Mutating a minibinder against a YicC/YloC family endoribonuclease

The starting design is an 88-residue minibinder with three helices, two of which lie across a β-sheet of the target, a YicC/YloC family endoribonuclease from Eubacteriales. All the structures and outcomes here are computed, with no experiment behind them.

Target, possibly one domain of the full protein: MVRSMTGFGRHEATVDGRDIVVEIKSVNHRYYEFNCRTTRGYNFLEEKLKSYIKEKVSRGKIDVYVSLSQKEDTESIVKINPSLAQGYINALKKLSTDYGVTDDISVSTVAQYNDIFQVHRAPEDEEEVWNAVKEVLDVALDNFIKMSRRREDEG

Starting design: SSSLDEDRELLEEIIEEDDEEGILDLIDFVESMIKFRELFLEEMLESEDDGYYSKEEIEDLKEYIEDLKEMLEEMREGYEEWKEEQAQ

Computed backbone of the complex, before any changes:
Amino acid sequence: MVRSMTGFGRHEATVDGRDIVVEIKSVNHRYYEFNCRTTRGYNFLEEKLKSYIKEKVSRGKIDVYVSLSQKEDTESIVKINPSLAQGYINALKKLSTDYGVTDDISVSTVAQYNDIFQVHRAPEDEEEVWNAVKEVLDVALDNFIKMSRRREDEG
Amino acid sequence: SSSLDEDRELLEEIIEEDDEEGILDLIDFVESMIKFRELFLEEMLESEDDGYYSKEEIEDLKEYIEDLKEMLEEMREGYEEWKEEQAQ
């Protein structure tokens, strides 16, 4: 007879300037199944989560949700779309040559076209992110085990 | 996958065990799921003009929150029904 683990656990904390939430749920199931979802751009965590959680919870259908923010002081990288910026510059020059408007093109003139700017996240160290997530995950796992009514069973 | 069907299945298992503390803990868990996702939705909406989150991502989260709220109501009703059965 196969016993399953039924339970859930959650923990939320700020680690290294990131707000991290981990939610773990498990239902009665004959076979081990692992599903996880992570915040957009953090899919690299999924195999780490699977391996780490398997060491502590080896039975049931396990669903894990991990959400994390950027670091509090994380900088956005602002890049210029070079094709679009050049397109605007060329159009502005054409106004001067073709329509007799005075050419006063400057950084301030071009910067008014906000769509030339592309905002990206700064690159992140995957191992640093994993270590931060693991800190929160350990507490969520402890809460999951405490909630779970099932003990590991030899039979 | 439909994780909400699994949450409902989890509630049914806890109810079958007559585990009142487990029922209340699950309700609290879902309440926290809603609270956190509502806070995240506020962040997404504040950033909407920047285009970082697509309109589809925002609408998907709104829909998921509504699904969670419906499930929470079902769980609260299941708890009240369980309480009535225990009082007999």

On binder helix 1, E6 and D7 form salt bridges with target K61 and K25. On helix 2, D25, L26 and F29 gather around target F8, while F36 rests on target V21 and R37 pairs with target E23. Farther along, binder Y52 and E57 meet target R40.

Each trial mutates the binder and compares it with the reference, the best design so far. The reference stays unless a variant beats it.

Does E9→P hurt binding? E9 sits in helix 1 and has no steady contact with the target.

Result: Yes, predicted binding suffers, and the variant has no reliable pose. Proline cannot donate a backbone hydrogen bond, so it probably disturbs the helix that presents binder E6 and D7.

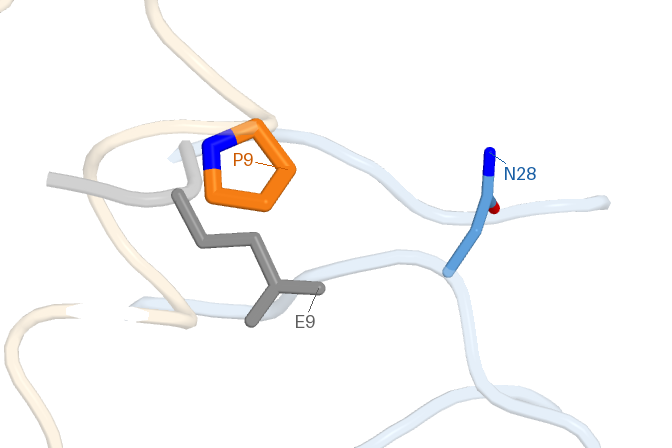
E9→P near target N28, with the old side chain in gray, the new one in orange and target residues in blue. Dashes in these pictures mark polar contacts in a single prediction; a bond that most other predictions lack is treated as absent in the text.

Does E13→L affect binding? E13, a turn farther along helix 1, only grazes target T6.

Result: It seems to: predicted binding weakens, and again the binder cannot be placed with confidence. The old contact is too faint to explain this, though the position may need a polar side chain.

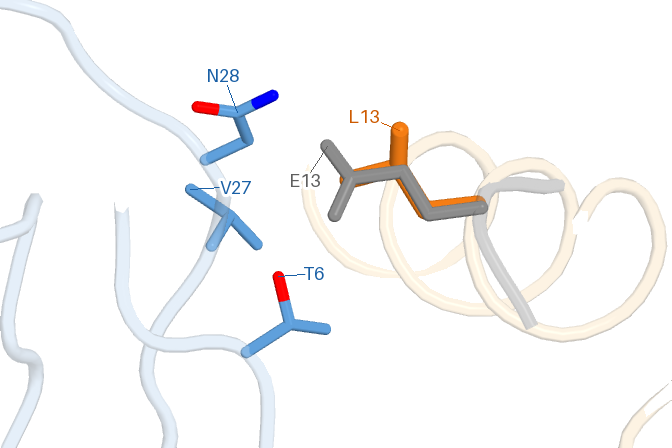
E13→L by target T6, V27 and N28, with the variant laid onto the earlier pose.

How does L26→Y + R37→Q compare with the reference? Both are in helix 2, where L26 leans on target F8, and R37 pairs with target E23 and lies against Y65.

Result: It probably outperforms it, and becomes the new reference. Y26 stays on target F8, while Q37 keeps the Y65 contact and hydrogen bonds to the target's own R37. A neutral amide may suit that positive neighbor better than another arginine does, but this trial cannot separate the two mutations.

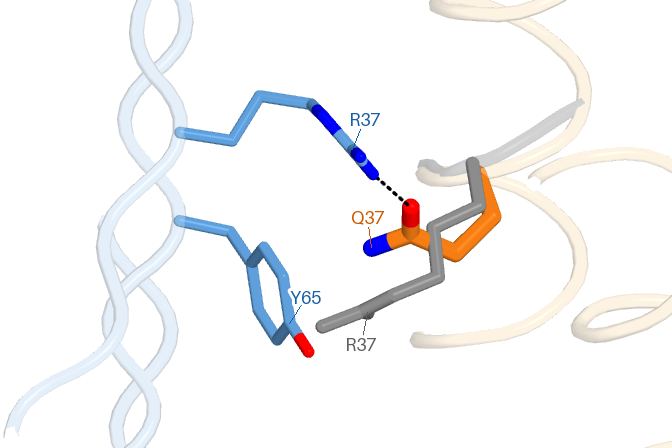
R37→Q beside target R37 and Y65, with the old binder laid onto the new pose.

Does F36→L gain affinity? In the reference, this helix 2 ring spreads over target V21, E23, Y65, V66 and S67.

Result: Yes, predicted affinity improves greatly, and L36 is carried forward. Leucine touches only target E23 and Y65, while on helix 1, binder E6 regains its salt bridge with target K61. An aliphatic side chain may let the helix settle on the sheet more comfortably than a rigid ring.

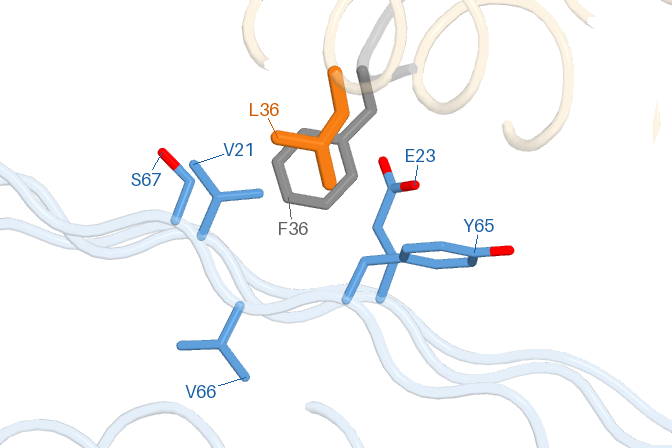
F36→L against target V21, E23, Y65, V66 and S67.

Does L10→H hurt binding? From helix 1, L10 lies along target T6, G7 and F8.

Result: No, predicted binding is essentially unchanged. Histidine keeps those contacts and adds a hydrogen bond to target R151, but binder E13 and I14 lose their packing on the same strand. The changes may cancel.

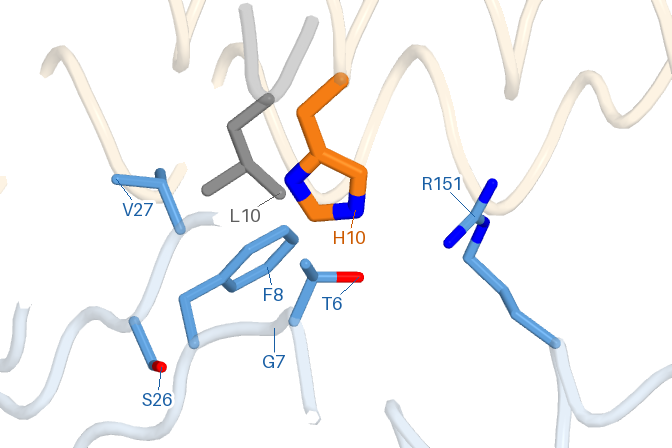
L10→H near target T6, G7, F8 and R151.

Does Y52→G affect binding? Y52, in the loop after helix 2, rests on target R40 and hydrogen bonds to N43.

Result: It doesn't appear to in the prediction. Glycine makes no steady contact, while binder S32 and E43 pick up contacts with target R10 and T39. The tyrosine seems dispensable.

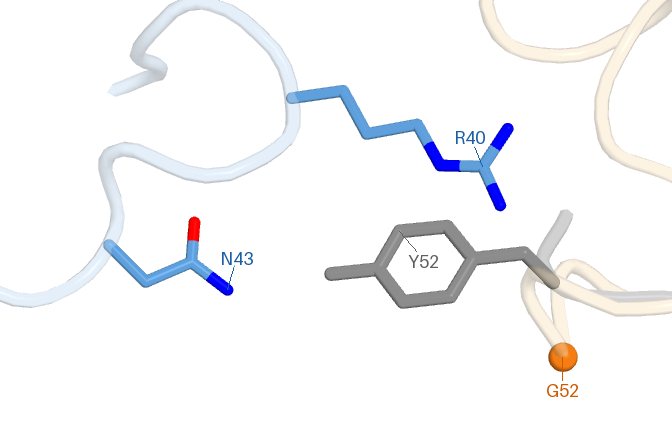
Y52→G beside target R40 and N43.

How does Y26→L compare with the reference? This restores the original residue where Y26 meets target F8.

Result: It probably matches it, so Y26 stays. Leucine covers F8 too, and either side chain seems to give enough nonpolar surface. This suggests that R37→Q drove the earlier paired gain, although position 36 has changed since.

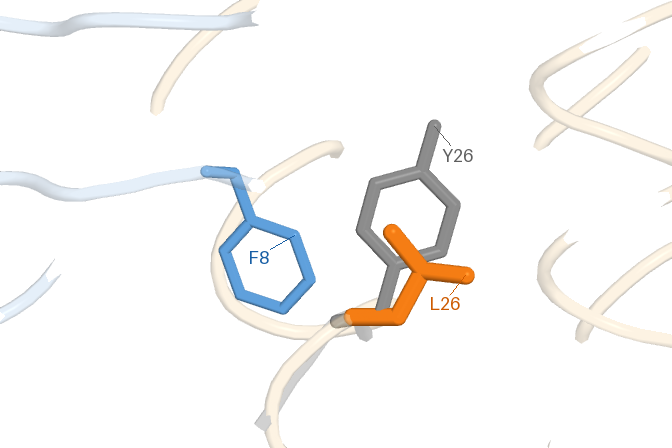
Y26→L next to target F8.

Does Y26→M + F29→Y gain affinity? Y26 touches only target F8, while F29, a turn along helix 2, covers target F8, G9, R10, E23 and K25.

Result: No, it reduces predicted affinity. M26 still reaches F8, but Y29 keeps only F8 and R10. Target G9 has no side chain, leaving a shallow spot that may fit phenylalanine with little room for a hydroxyl. That makes F29→Y the likelier cause, though it is not tested alone.

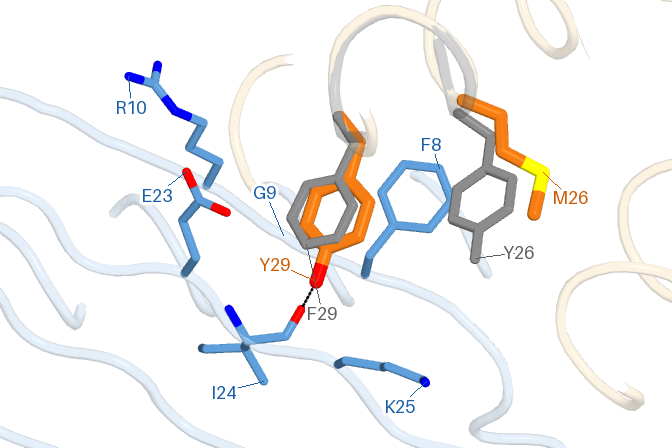
F29→Y + Y26→M over target F8, G9, R10, E23 and K25.

Does D19→E hurt binding? D19, in the loop between the first two helices, forms a salt bridge with target R150.

Result: No, predicted binding stays about the same. The longer glutamate loses the bridge and sits near the like charge of target E154. Charge pairs at this edge probably count for little.

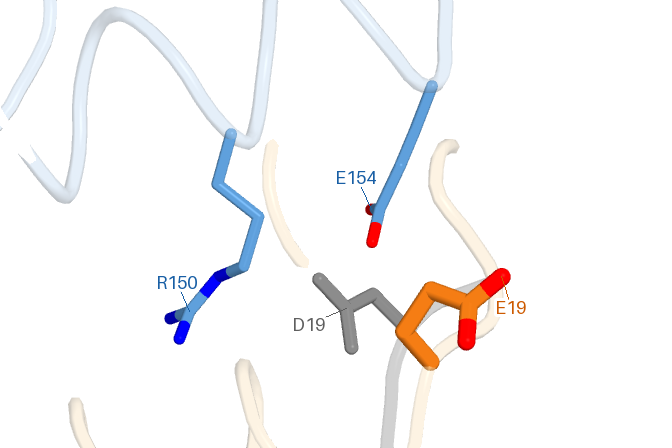
D19→E near target R150 and E154.

Does S32→G + L36→M affect binding? On helix 2, S32 touches target R10, and L36 sits against target E23 and Y65.

Result: The prediction shows no real difference. G32 only brushes target R10 and E23, while M36 reaches all the residues that phenylalanine once did. Unless the two mutations offset each other, the trouble with F36 was probably its shape more than its reach.

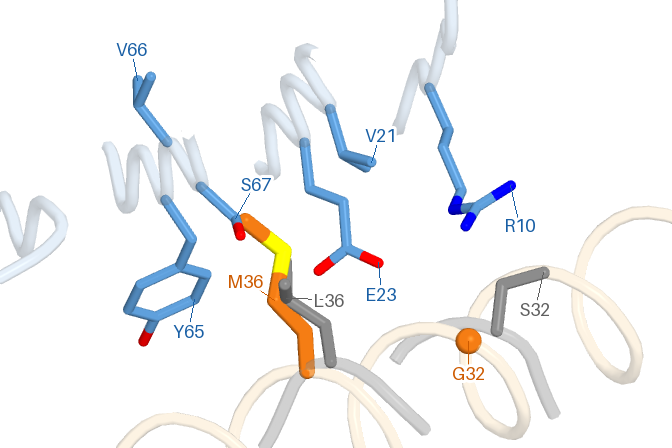
L36→M + S32→G by target R10, V21, E23, Y65, V66 and S67.

How does D7→N + Y53→F compare with the reference? D7 on helix 1 pairs with target K25, and the loop residue Y53 lightly touches target R37 and R40.

Result: It probably underperforms it by a wide margin. N7 holds K25 through a hydrogen bond and packing, F53 just grazes R40, and binder Y64 loses its hydrogen bond to K25. Removing the charge opposite that lysine is a plausible cause, but the lost tyrosine hydroxyl could matter too.

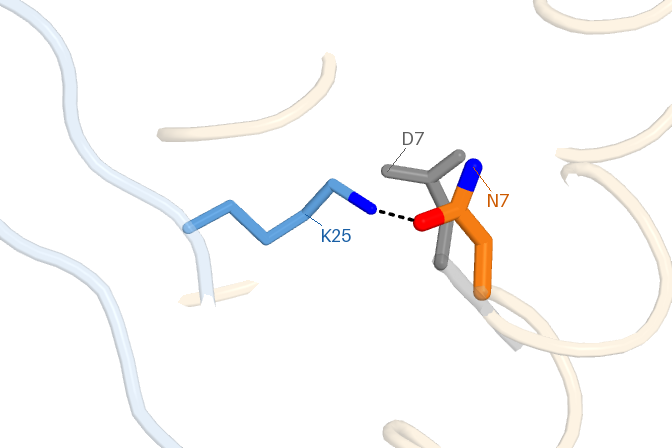
D7→N facing target K25.

Does L36→Y gain affinity? L36 is the helix 2 leucine resting on target E23 and Y65.

Result: No, predicted affinity falls. Tyrosine leaves those residues for target V21 and S67, and binder E6 loses its bridge to target K61. Both aromatics have now trailed leucine, which suggests that a bulky ring sits poorly here.

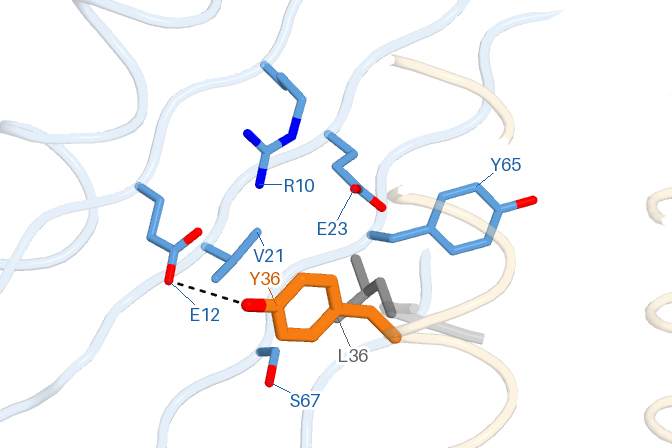
L36→Y among target V21, E23, Y65 and S67.

Does Q37→L hurt binding? Q37, next along helix 2, lies against target Y65.

Result: Yes, predicted binding is far weaker, and no dependable pose emerges. Arginine and glutamine both have polar tips and both allow a pose. Leucine may leave nearby charges, such as target E23 and R37, covered and without a partner.

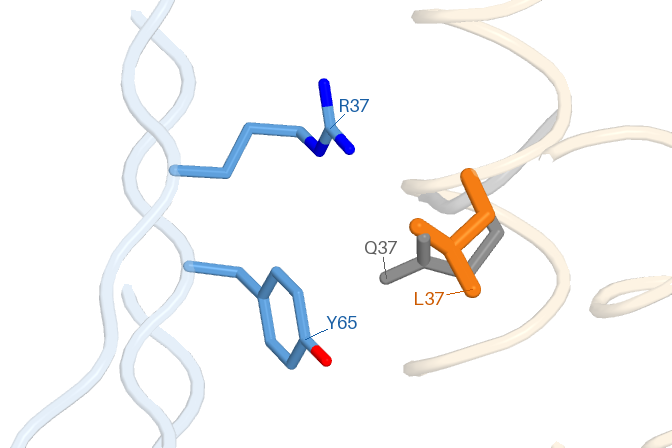
Q37→L by target R37 and Y65, with the variant laid onto the earlier pose.

Does S3→D affect binding? S3, just before helix 1, has no steady target contact.

Result: It seems to: predicted binding improves, and this becomes the reference. D3 makes only glancing contact with target K61, too little to explain the gain. Elsewhere, binder E17 pairs with target R149, and Y53 and Y64 engage target R40 and Y65, while the E6 bridge to K61 goes. The aspartate may stabilize the start of the helix or favor the lysines nearby.

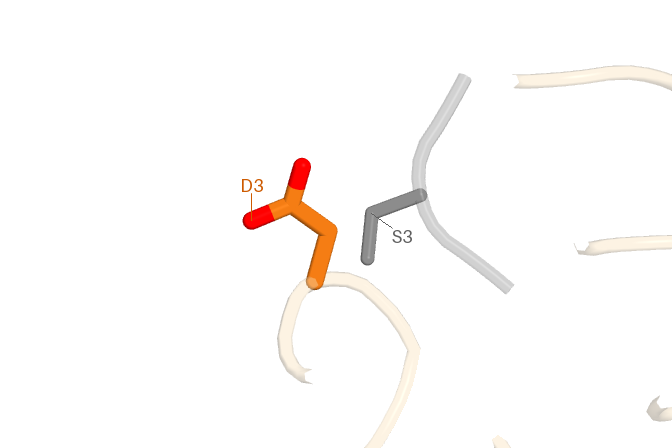
S3→D, with no target residue close enough to be drawn.

How does D7→F + W82→Y compare with the reference? D7 forms the salt bridge with target K25, while W82, on helix 3, has no steady contact.

Result: It probably underperforms it. F7 lies on target K25 and V27, and Y82 still has no steady partner. Binder D3 takes up bridges to K25 and K61, but also nears the like charge of target D63. Both variants lacking D7 fare worse, which hints that its charge matters, though each carries a second mutation.

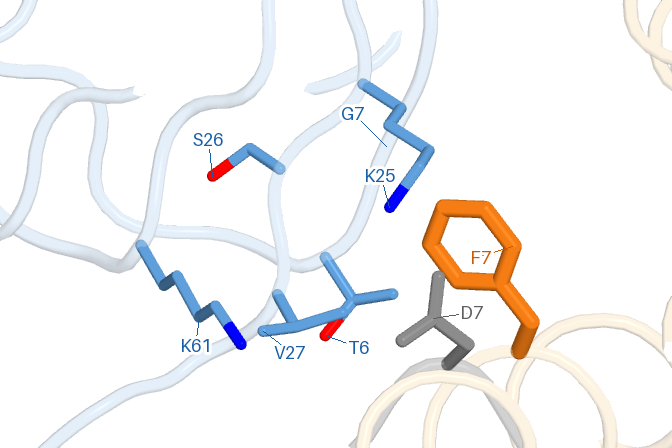
D7→F near target K25, V27 and K61.

Does D25→M + S47→D gain affinity? On helix 2, D25 touches target F8 and M147, and S47 hydrogen bonds to target R40.

Result: No, predicted affinity is about the same. M25 keeps F8 but loses M147, while D47 forms a salt bridge with R40. The effects may balance, or both may be small.

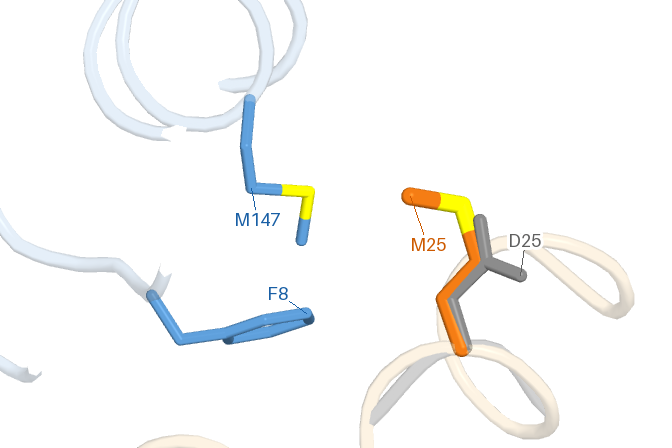
D25→M beside target F8 and M147.

The best design overall carries S3→D + L26→Y + F36→L + R37→Q. It is predicted to bind far better than the start, with a confidently modelled interface.

Final design: SSDLDEDRELLEEIIEEDDEEGILDYIDFVESMIKLQELFLEEMLESEDDGYYSKEEIEDLKEYIEDLKEMLEEMREGYEEWKEEQAQ

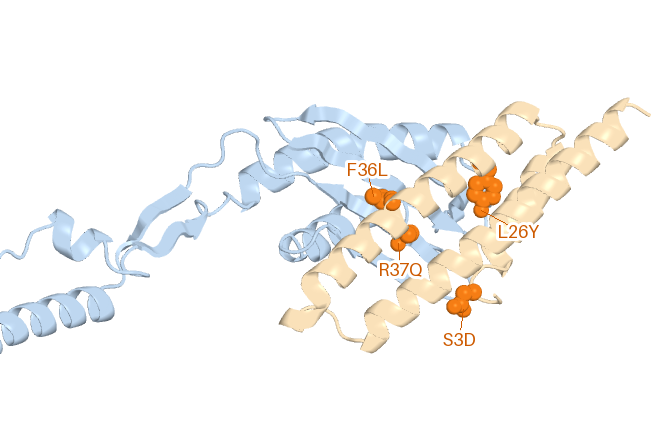
The final complex, with the target in pale blue, the binder in pale orange and the side chains that differ from the start as orange spheres.

The predictions favor a binder whose second helix lies closely along the target's sheet. They point to phenylalanine at binder position 29, over target F8, G9 and R10, and to leucine or tyrosine at 26, against F8. Near target Y65, they favor an aliphatic side chain at 36, leucine or possibly methionine, and a polar one at 37, with glutamine the best supported. Around helix 1, they favor acidic residues: aspartate at 3, glutamate at 13 and probably aspartate at 7, opposite target K25.

Binder positions 10, 19 and 52 tolerate the changes tried. The choices the predictions argue against are an aromatic ring at 36, leucine at 13 or 37, proline within helix 1 and, less certainly, tyrosine at 29 or an uncharged residue at 7.